The starting design is a 91-residue minibinder that rests its third and fourth helices against a DUF6455 domain-containing protein from Thioclava. None of the binders here has been made or tested, so structures and outcomes alike are computed.

Target: MCAAKNLNRHAAMMNRMAQLMGADLSAEMAQGRLSGEGWKDALIRCTECTDPEACVVWLSERDPAQAPAEAPPSYCENRLMMSRLREAARARTEGVE

Starting design: MEEELIERIDELFERVIEAIESGDDGMYELADELAEAIKELIKKVLGNDALAEFFTNIIEHVKKNRDPEIAVKGLREMQKLIRDLIELAKR

This is the structural model for those sequences.
């Protein structure tokens, strides 16, 4: 596998996807909610994506500063992780009263 | 060449963790040194500004973390991940 060429692109895509779910992956790891192994596994899954060009377009159409996306794209290999991040972000918003 | 930087980074991780566990305010300066060393390594070996930023942001969150046990756990996860990524990139 030519991992070095894919690591740069997919790390950026993965971080942006998480931002659109309302999450900060750096914060998740610093707070103990995301292991290094979990992040590495997620990156590997992202490099195995069959639709990276569709993902790039999907990401480009959205601005995390305006509103989180409701869900990750259905083809995302990390859709379970991203959905968990989205639900956690929702819980934080609802917990702030 | 990168091996020397990796060894320095491991030493800085230990120094930062020790400072956190002892409540030593020297932790902030050590964390800044660690962040710079990590940035240098990631840019040199992976050529990846986004990944370098990811790691330096972890350190910024750790500096603000009020629970030493959680901060240390985050640093240990980060340390392991950096070594795994360097290994993956050597292919």
């Amino acid at each position: 596998m030519c991992a070095a060429k894919n690591l740069n692109r997919h790390a950026a895509m993965m971080n942006r996807m998480a931002q659109l779910m309302g999450a900060d992956l750096s914060a998740e790891m610093a707070q103990g909610r995301l292991s290094g192994e979990g992040w590495k596994d997620a990156l590997i899954r992202c490099t195995e994506c069959t639709d990276p060009e569709a993902c790039v377009v999907w990401l480009s159409e959205r601005d995390p500063a305006q509103a989180p996306a409701e869900a990750p794209p259905s083809y995302c290999e990390n859709r379970l992780m991203m959905s968990r991040l989205r639900e956690a972000a929702r819980a934080r918003t609802e917990g702030v009263e | 060449m990168e091996e020397e930087l990796i060894e320095r980074i491991d030493e800085l991780f230990e120094r930062v963790i020790e400072a956190i566990e002892s409540g030593d305010d020297g932790m902030y300066e050590l964390a800044d040194e660690l962040a710079e060393a990590i940035k240098e390594l990631i840019k040199k070996v992976l050529g990846n500004d986004a990944l370098a930023e990811f790691f330096t942001n972890i350190i910024e969150h750790v500096k603000k973390n009020r629970d030493p046990e959680i901060a240390v756990k985050g640093l240990r996860e980060m340390q392991k991940l950096i070594r795994d990524l360097i290994e993956l990139a050597k292919r």

The binder's Leu51, Phe54, Ile58, Leu81 and Leu85 cover a largely hydrophobic patch formed by target Leu25, Met29, Ala30 and Trp39. Around it, binder Asn48 and His61 hydrogen-bond to target Asn8 and Asp24, respectively, and binder Asp84 forms a salt bridge with target Lys40. Each trial modifies the baseline, the best design so far.

Does the Lys73His/Gly74Trp variant show enhanced affinity over the baseline?

Prediction: No, greatly diminished. Trp74 reaches target Met29 and Ala30, but His73 loses lysine's contact with target Gly32. The binder's Phe54 and His61 also lose hydrogen bonds, so the bulky indole may be prying the surfaces apart.

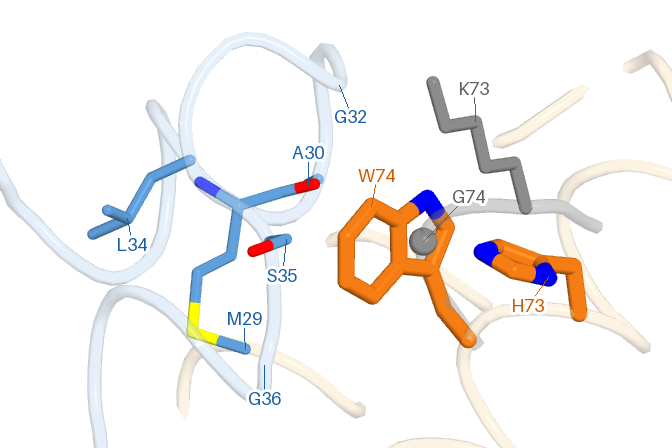
Lys73His/Gly74Trp near target Met29, Ala30 and Gly32, with old side chains gray, new ones orange and target residues blue. Each close-up shows one of several predicted models, with close polar atoms joined by dashes; some don't hold up in repeat predictions, and the text doesn't count them.

Is complex formation favoured or disfavoured by Asn48Ser?

Prediction: Favoured. Serine keeps this loop's hydrogen bond to target Asn8, and the backbones of binder Asp49 and Ala50 now bond to Asn8 too. Ala50 also meets target Ala12. The shorter side chain probably lets the start of helix 3 settle closer. This becomes the baseline.

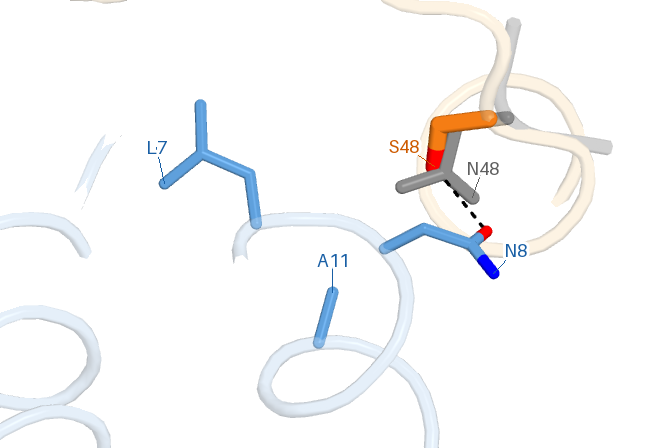
Asn48Ser beside target Leu7, Asn8 and Ala11.

Is Leu81Phe/Leu85Met expected to increase affinity?

Prediction: No; a decrease is expected. In helix 4, Phe81 keeps target Met29 and Trp39 but loses Gly36 and Lys40, while Met85 trades Trp39 for target Leu7 and Leu43. Both remain hydrophobic, suggesting that shape matters here too.

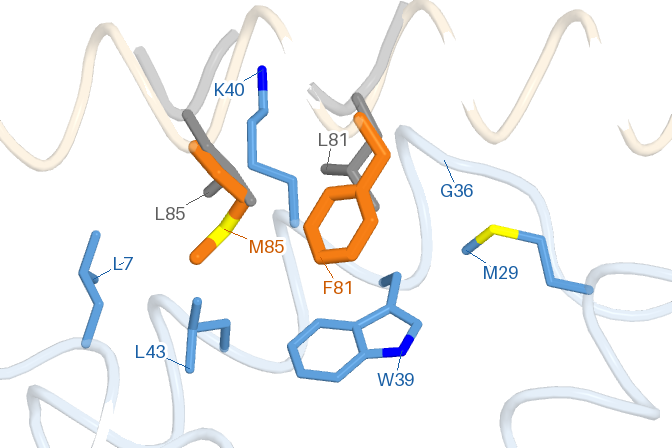
Leu81Phe/Leu85Met around target Met29, Trp39 and Leu43.

Suppose Glu77Gly/Arg91Tyr were present. Would this be a poorer binder?

Prediction: Yes, a poorer one. Glu77 lies against target Met29 and Ser35 and hydrogen-bonds to the Gly36 backbone. Glycine gives up nearly all of this and may loosen helix 4. Neither residue at position 91 engages the target, making the glycine the likelier cause.

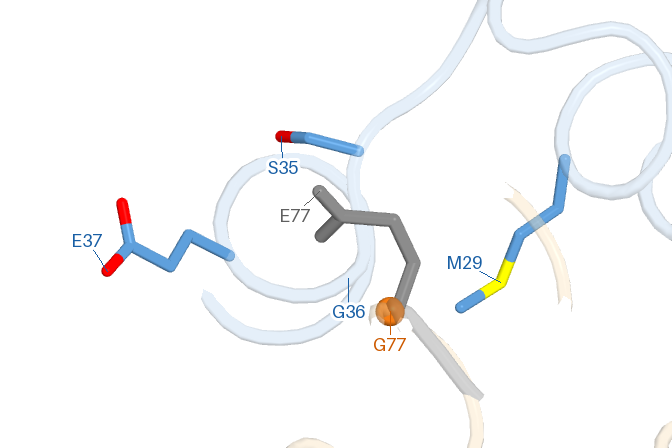
Glu77Gly near target Met29, Ser35 and Gly36.

Does Ile58Gln enhance affinity over the baseline?

Prediction: No, affinity is diminished. Glutamine touches the same target residues, Ser26, Met29 and Ala30, but binder His61 loses Ala30 and binder Glu77 loses Met29. A long, polar side chain may fit this shallow surface less well than a compact, branched one.

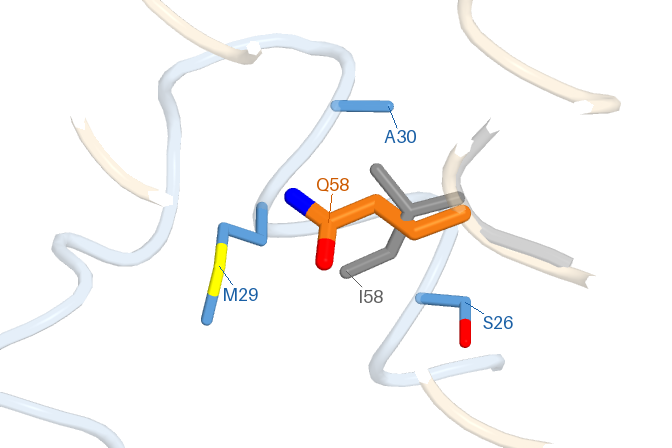
Ile58Gln against target Ser26, Met29 and Ala30.

Is complex formation favoured or disfavoured by Leu51Glu/Leu88Ile?

Prediction: Disfavoured. Glu51 keeps target Ala11 but loses Trp39, and both backbone hydrogen bonds to target Asn8 disappear. Position 88 shifts from target Ala4 to Lys40. Placing a charge in a hydrophobic spot is a plausible cause, though the changes are not separated.

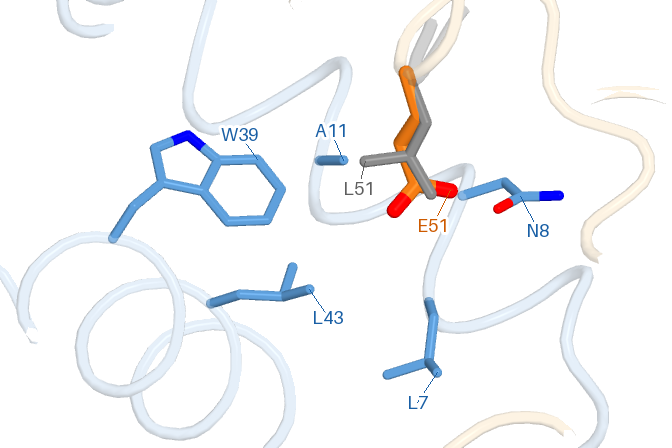
Leu51Glu near target Asn8, Ala11 and Trp39.

Is Asp67Asn expected to increase affinity?

Prediction: No; no change is expected. This binder loop position makes no lasting contact with the target in either form, so its charge appears to matter little.

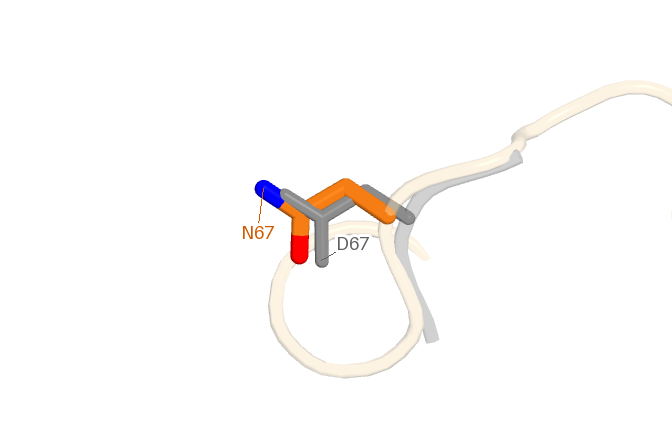
Asp67Asn, with no target residue close enough to be drawn.

With Asp49Glu/Ile58Thr, would this become a poorer binder?

Prediction: No, about as good as before. Position 49 bonds to target Asn8 through its backbone, which glutamate preserves. Threonine, branched like isoleucine, keeps the contacts at 58 and adds a hydrogen bond to target Ser26. Binder Asn65 gains a bond to the target Ala30 backbone, while binder Glu77 loses Met29. The baseline stays.

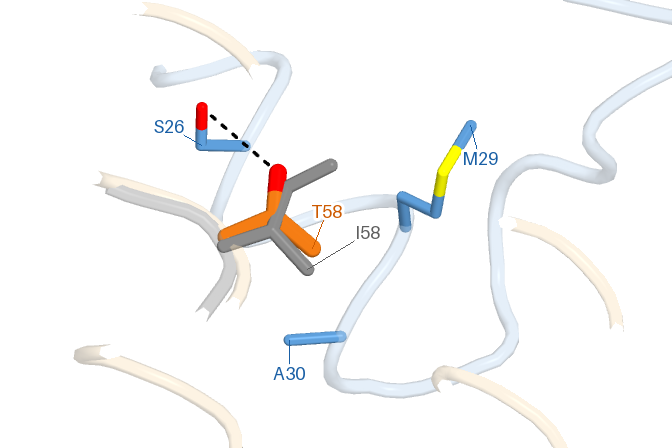
Ile58Thr beside target Ser26, Met29 and Ala30.

Does the Leu51Ile/Asn65Ser variant show enhanced affinity?

Prediction: Yes, enhanced. Ile51 retains target Ala11 and Trp39 and adds Leu7, while Ser65 gives up a faint contact with target Ala30 and Gln31. Fuller hydrophobic packing at 51 could explain the gain, but neither change is tried alone. Both join the baseline.

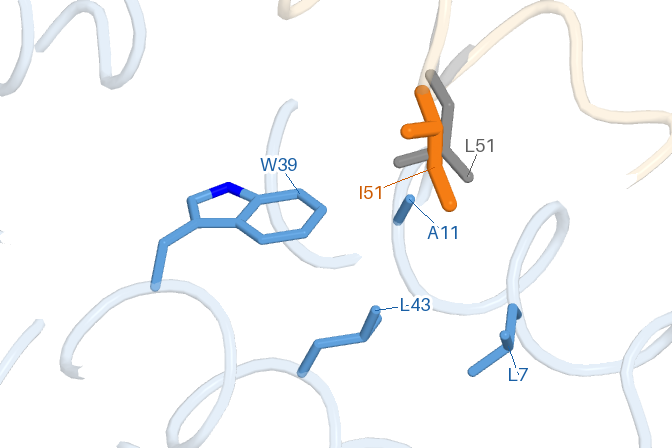
Leu51Ile among target Leu7, Ala11 and Trp39.

Is complex formation favoured or disfavoured by Ile58Thr/Ala71Ser?

Prediction: Neither; formation is essentially unaffected. Thr58 again hydrogen-bonds to target Ser26, and Ser71 drops a marginal contact with target Ala30. Binder Val62 gains Ala30, but binder Glu77 and Leu81 lose Met29, so gains and losses may cancel.

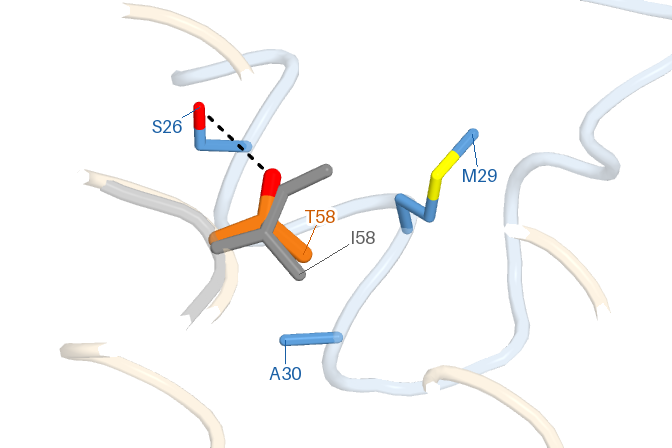
Ile58Thr with target Ser26, Met29 and Ala30.

Is Ile51Met/Asn57Tyr expected to increase affinity?

Prediction: No; a decrease is expected. Met51 reaches the same target residues, Leu7, Ala11 and Trp39, and position 57 only grazes target Ser26 either way. The contacts do not explain this result.

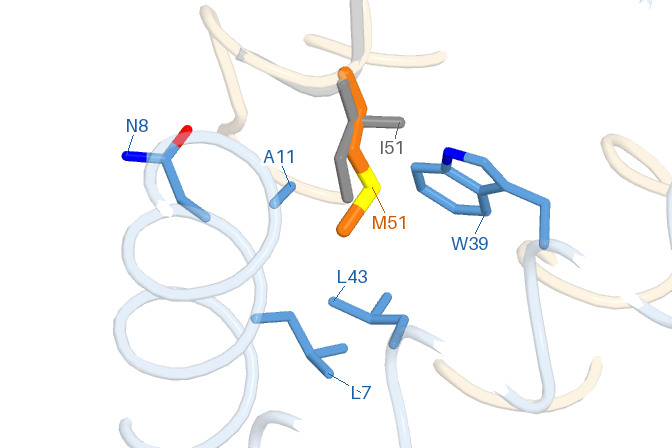
Ile51Met among target Leu7, Ala11 and Trp39.

Suppose Ser48Tyr/Ile51Asp were present. Would binding be poorer?

Prediction: Yes, poorer. Tyr48 loses the hydrogen bond to target Asn8, and the neighbouring backbone bonds go too. Asp51 abandons target Leu7, Ala11 and Trp39. New contacts from binder Leu46 and Leu88 apparently cannot compensate for bulk at 48, charge at 51, or both.

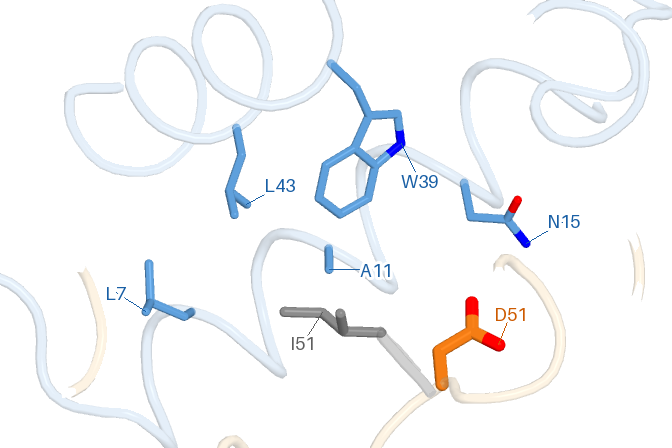
Ile51Asp near target Leu7, Ala11 and Trp39.

Does Val62Arg/Leu81Asp enhance affinity over the baseline?

Prediction: No, it is greatly diminished. Arg62, in helix 3, gains a hydrogen bond to the target Met29 backbone. Asp81, however, keeps only target Gly36, losing Met29, Trp39 and Lys40, and binder Phe54 loses its backbone bond to Ser26. A carboxylate in the hydrophobic centre is the likelier problem.

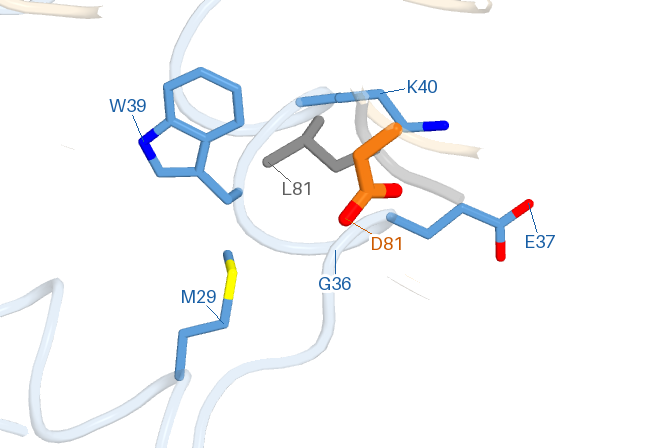
Leu81Asp near target Met29, Gly36, Trp39 and Lys40.

Is complex formation favoured or disfavoured by Val62Ile/Gly74Val?

Prediction: Neither; it is about the same. Ile62 only brushes target Ala30, as valine did. Val74 settles against target Met29 and Ala30, but binder Glu77 loses Met29, and binder Lys80 and Asp84 approach like charges on target Lys40 and Glu37. There seems to be room for modest bulk at 74, with no net benefit.

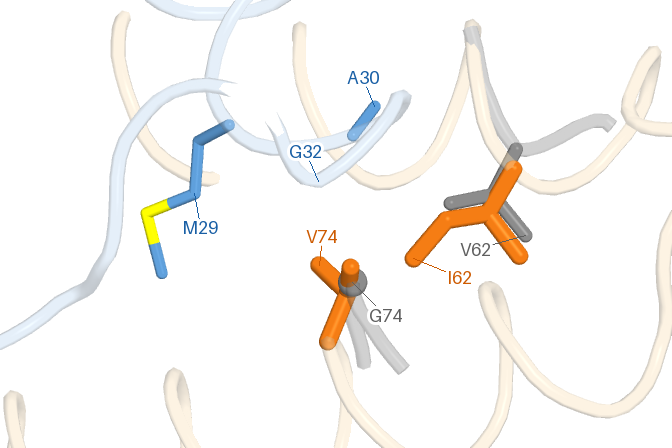
Val62Ile/Gly74Val beside target Met29, Ala30 and Gly32.

Is Ala71Asp expected to increase affinity?

Prediction: No; no change is expected. Alanine only skims target Ala30, and aspartate makes no lasting contact. This position in helix 4 seems peripheral enough to tolerate a charge.

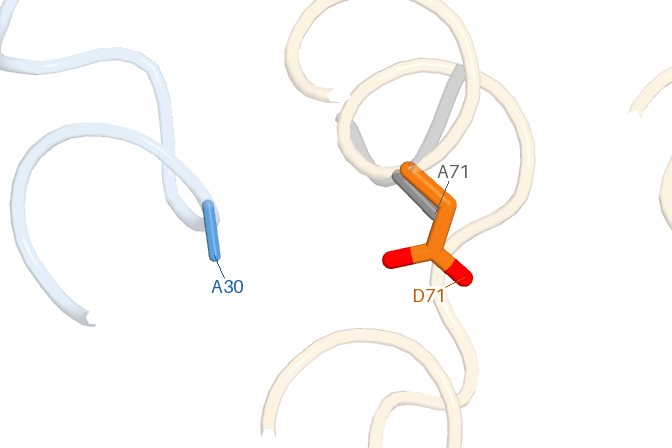
Ala71Asp near target Ala30.

With Phe54Lys, would this become a poorer binder?

Prediction: Yes, a much poorer one. The phenyl ring in helix 3 spans target Leu25, Ser26, Met29 and Trp39. Lysine keeps only Trp39 and the backbone hydrogen bond to Ser26. A flexible, charged chain is probably a poor substitute for a broad nonpolar face.

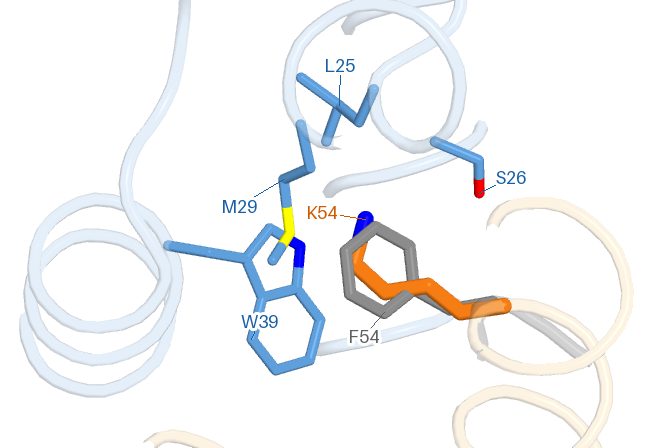
Phe54Lys among target Leu25, Ser26, Met29 and Trp39.

The best design overall carries Asn48Ser/Leu51Ile/Asn65Ser. It is predicted to bind far better than the starting design, and its interface is modelled with confidence.

Final design: MEEELIERIDELFERVIEAIESGDDGMYELADELAEAIKELIKKVLGSDAIAEFFTNIIEHVKKSRDPEIAVKGLREMQKLIRDLIELAKR

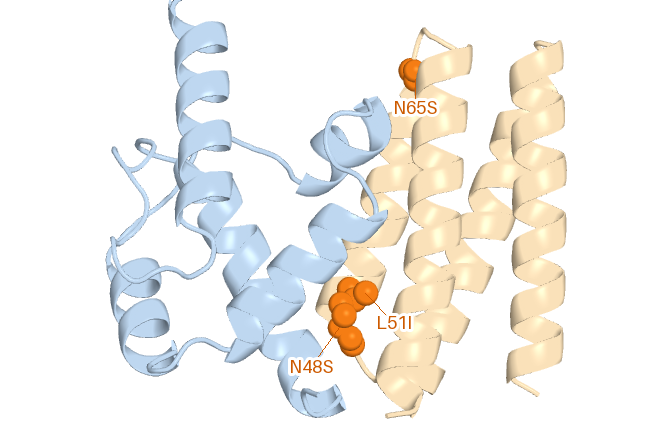
The final complex, with the target pale blue, the binder pale orange and the changed side chains as orange spheres.

The predictions favour a binder that covers target Met29 and Trp39 with well-fitted hydrophobic side chains: phenylalanine at 54, leucines at 81 and 85, and isoleucine at 51, which also reaches target Leu7. Binder position 58 suits a compact, branched residue, either isoleucine or threonine. At the rim, they favour a small serine at 48, which joins the backbone of 49 and 50 in hydrogen-bonding to target Asn8. The best design also keeps Glu77 bonded to target Gly36, His61 to target Asp24 and Asp84 paired with target Lys40.

Binder positions 67 and 71 appear forgiving. The features to avoid are a charge at 54 and, judging from paired changes, a charge at 51 or 81, a large aromatic at 48 or 74, and glycine at 77.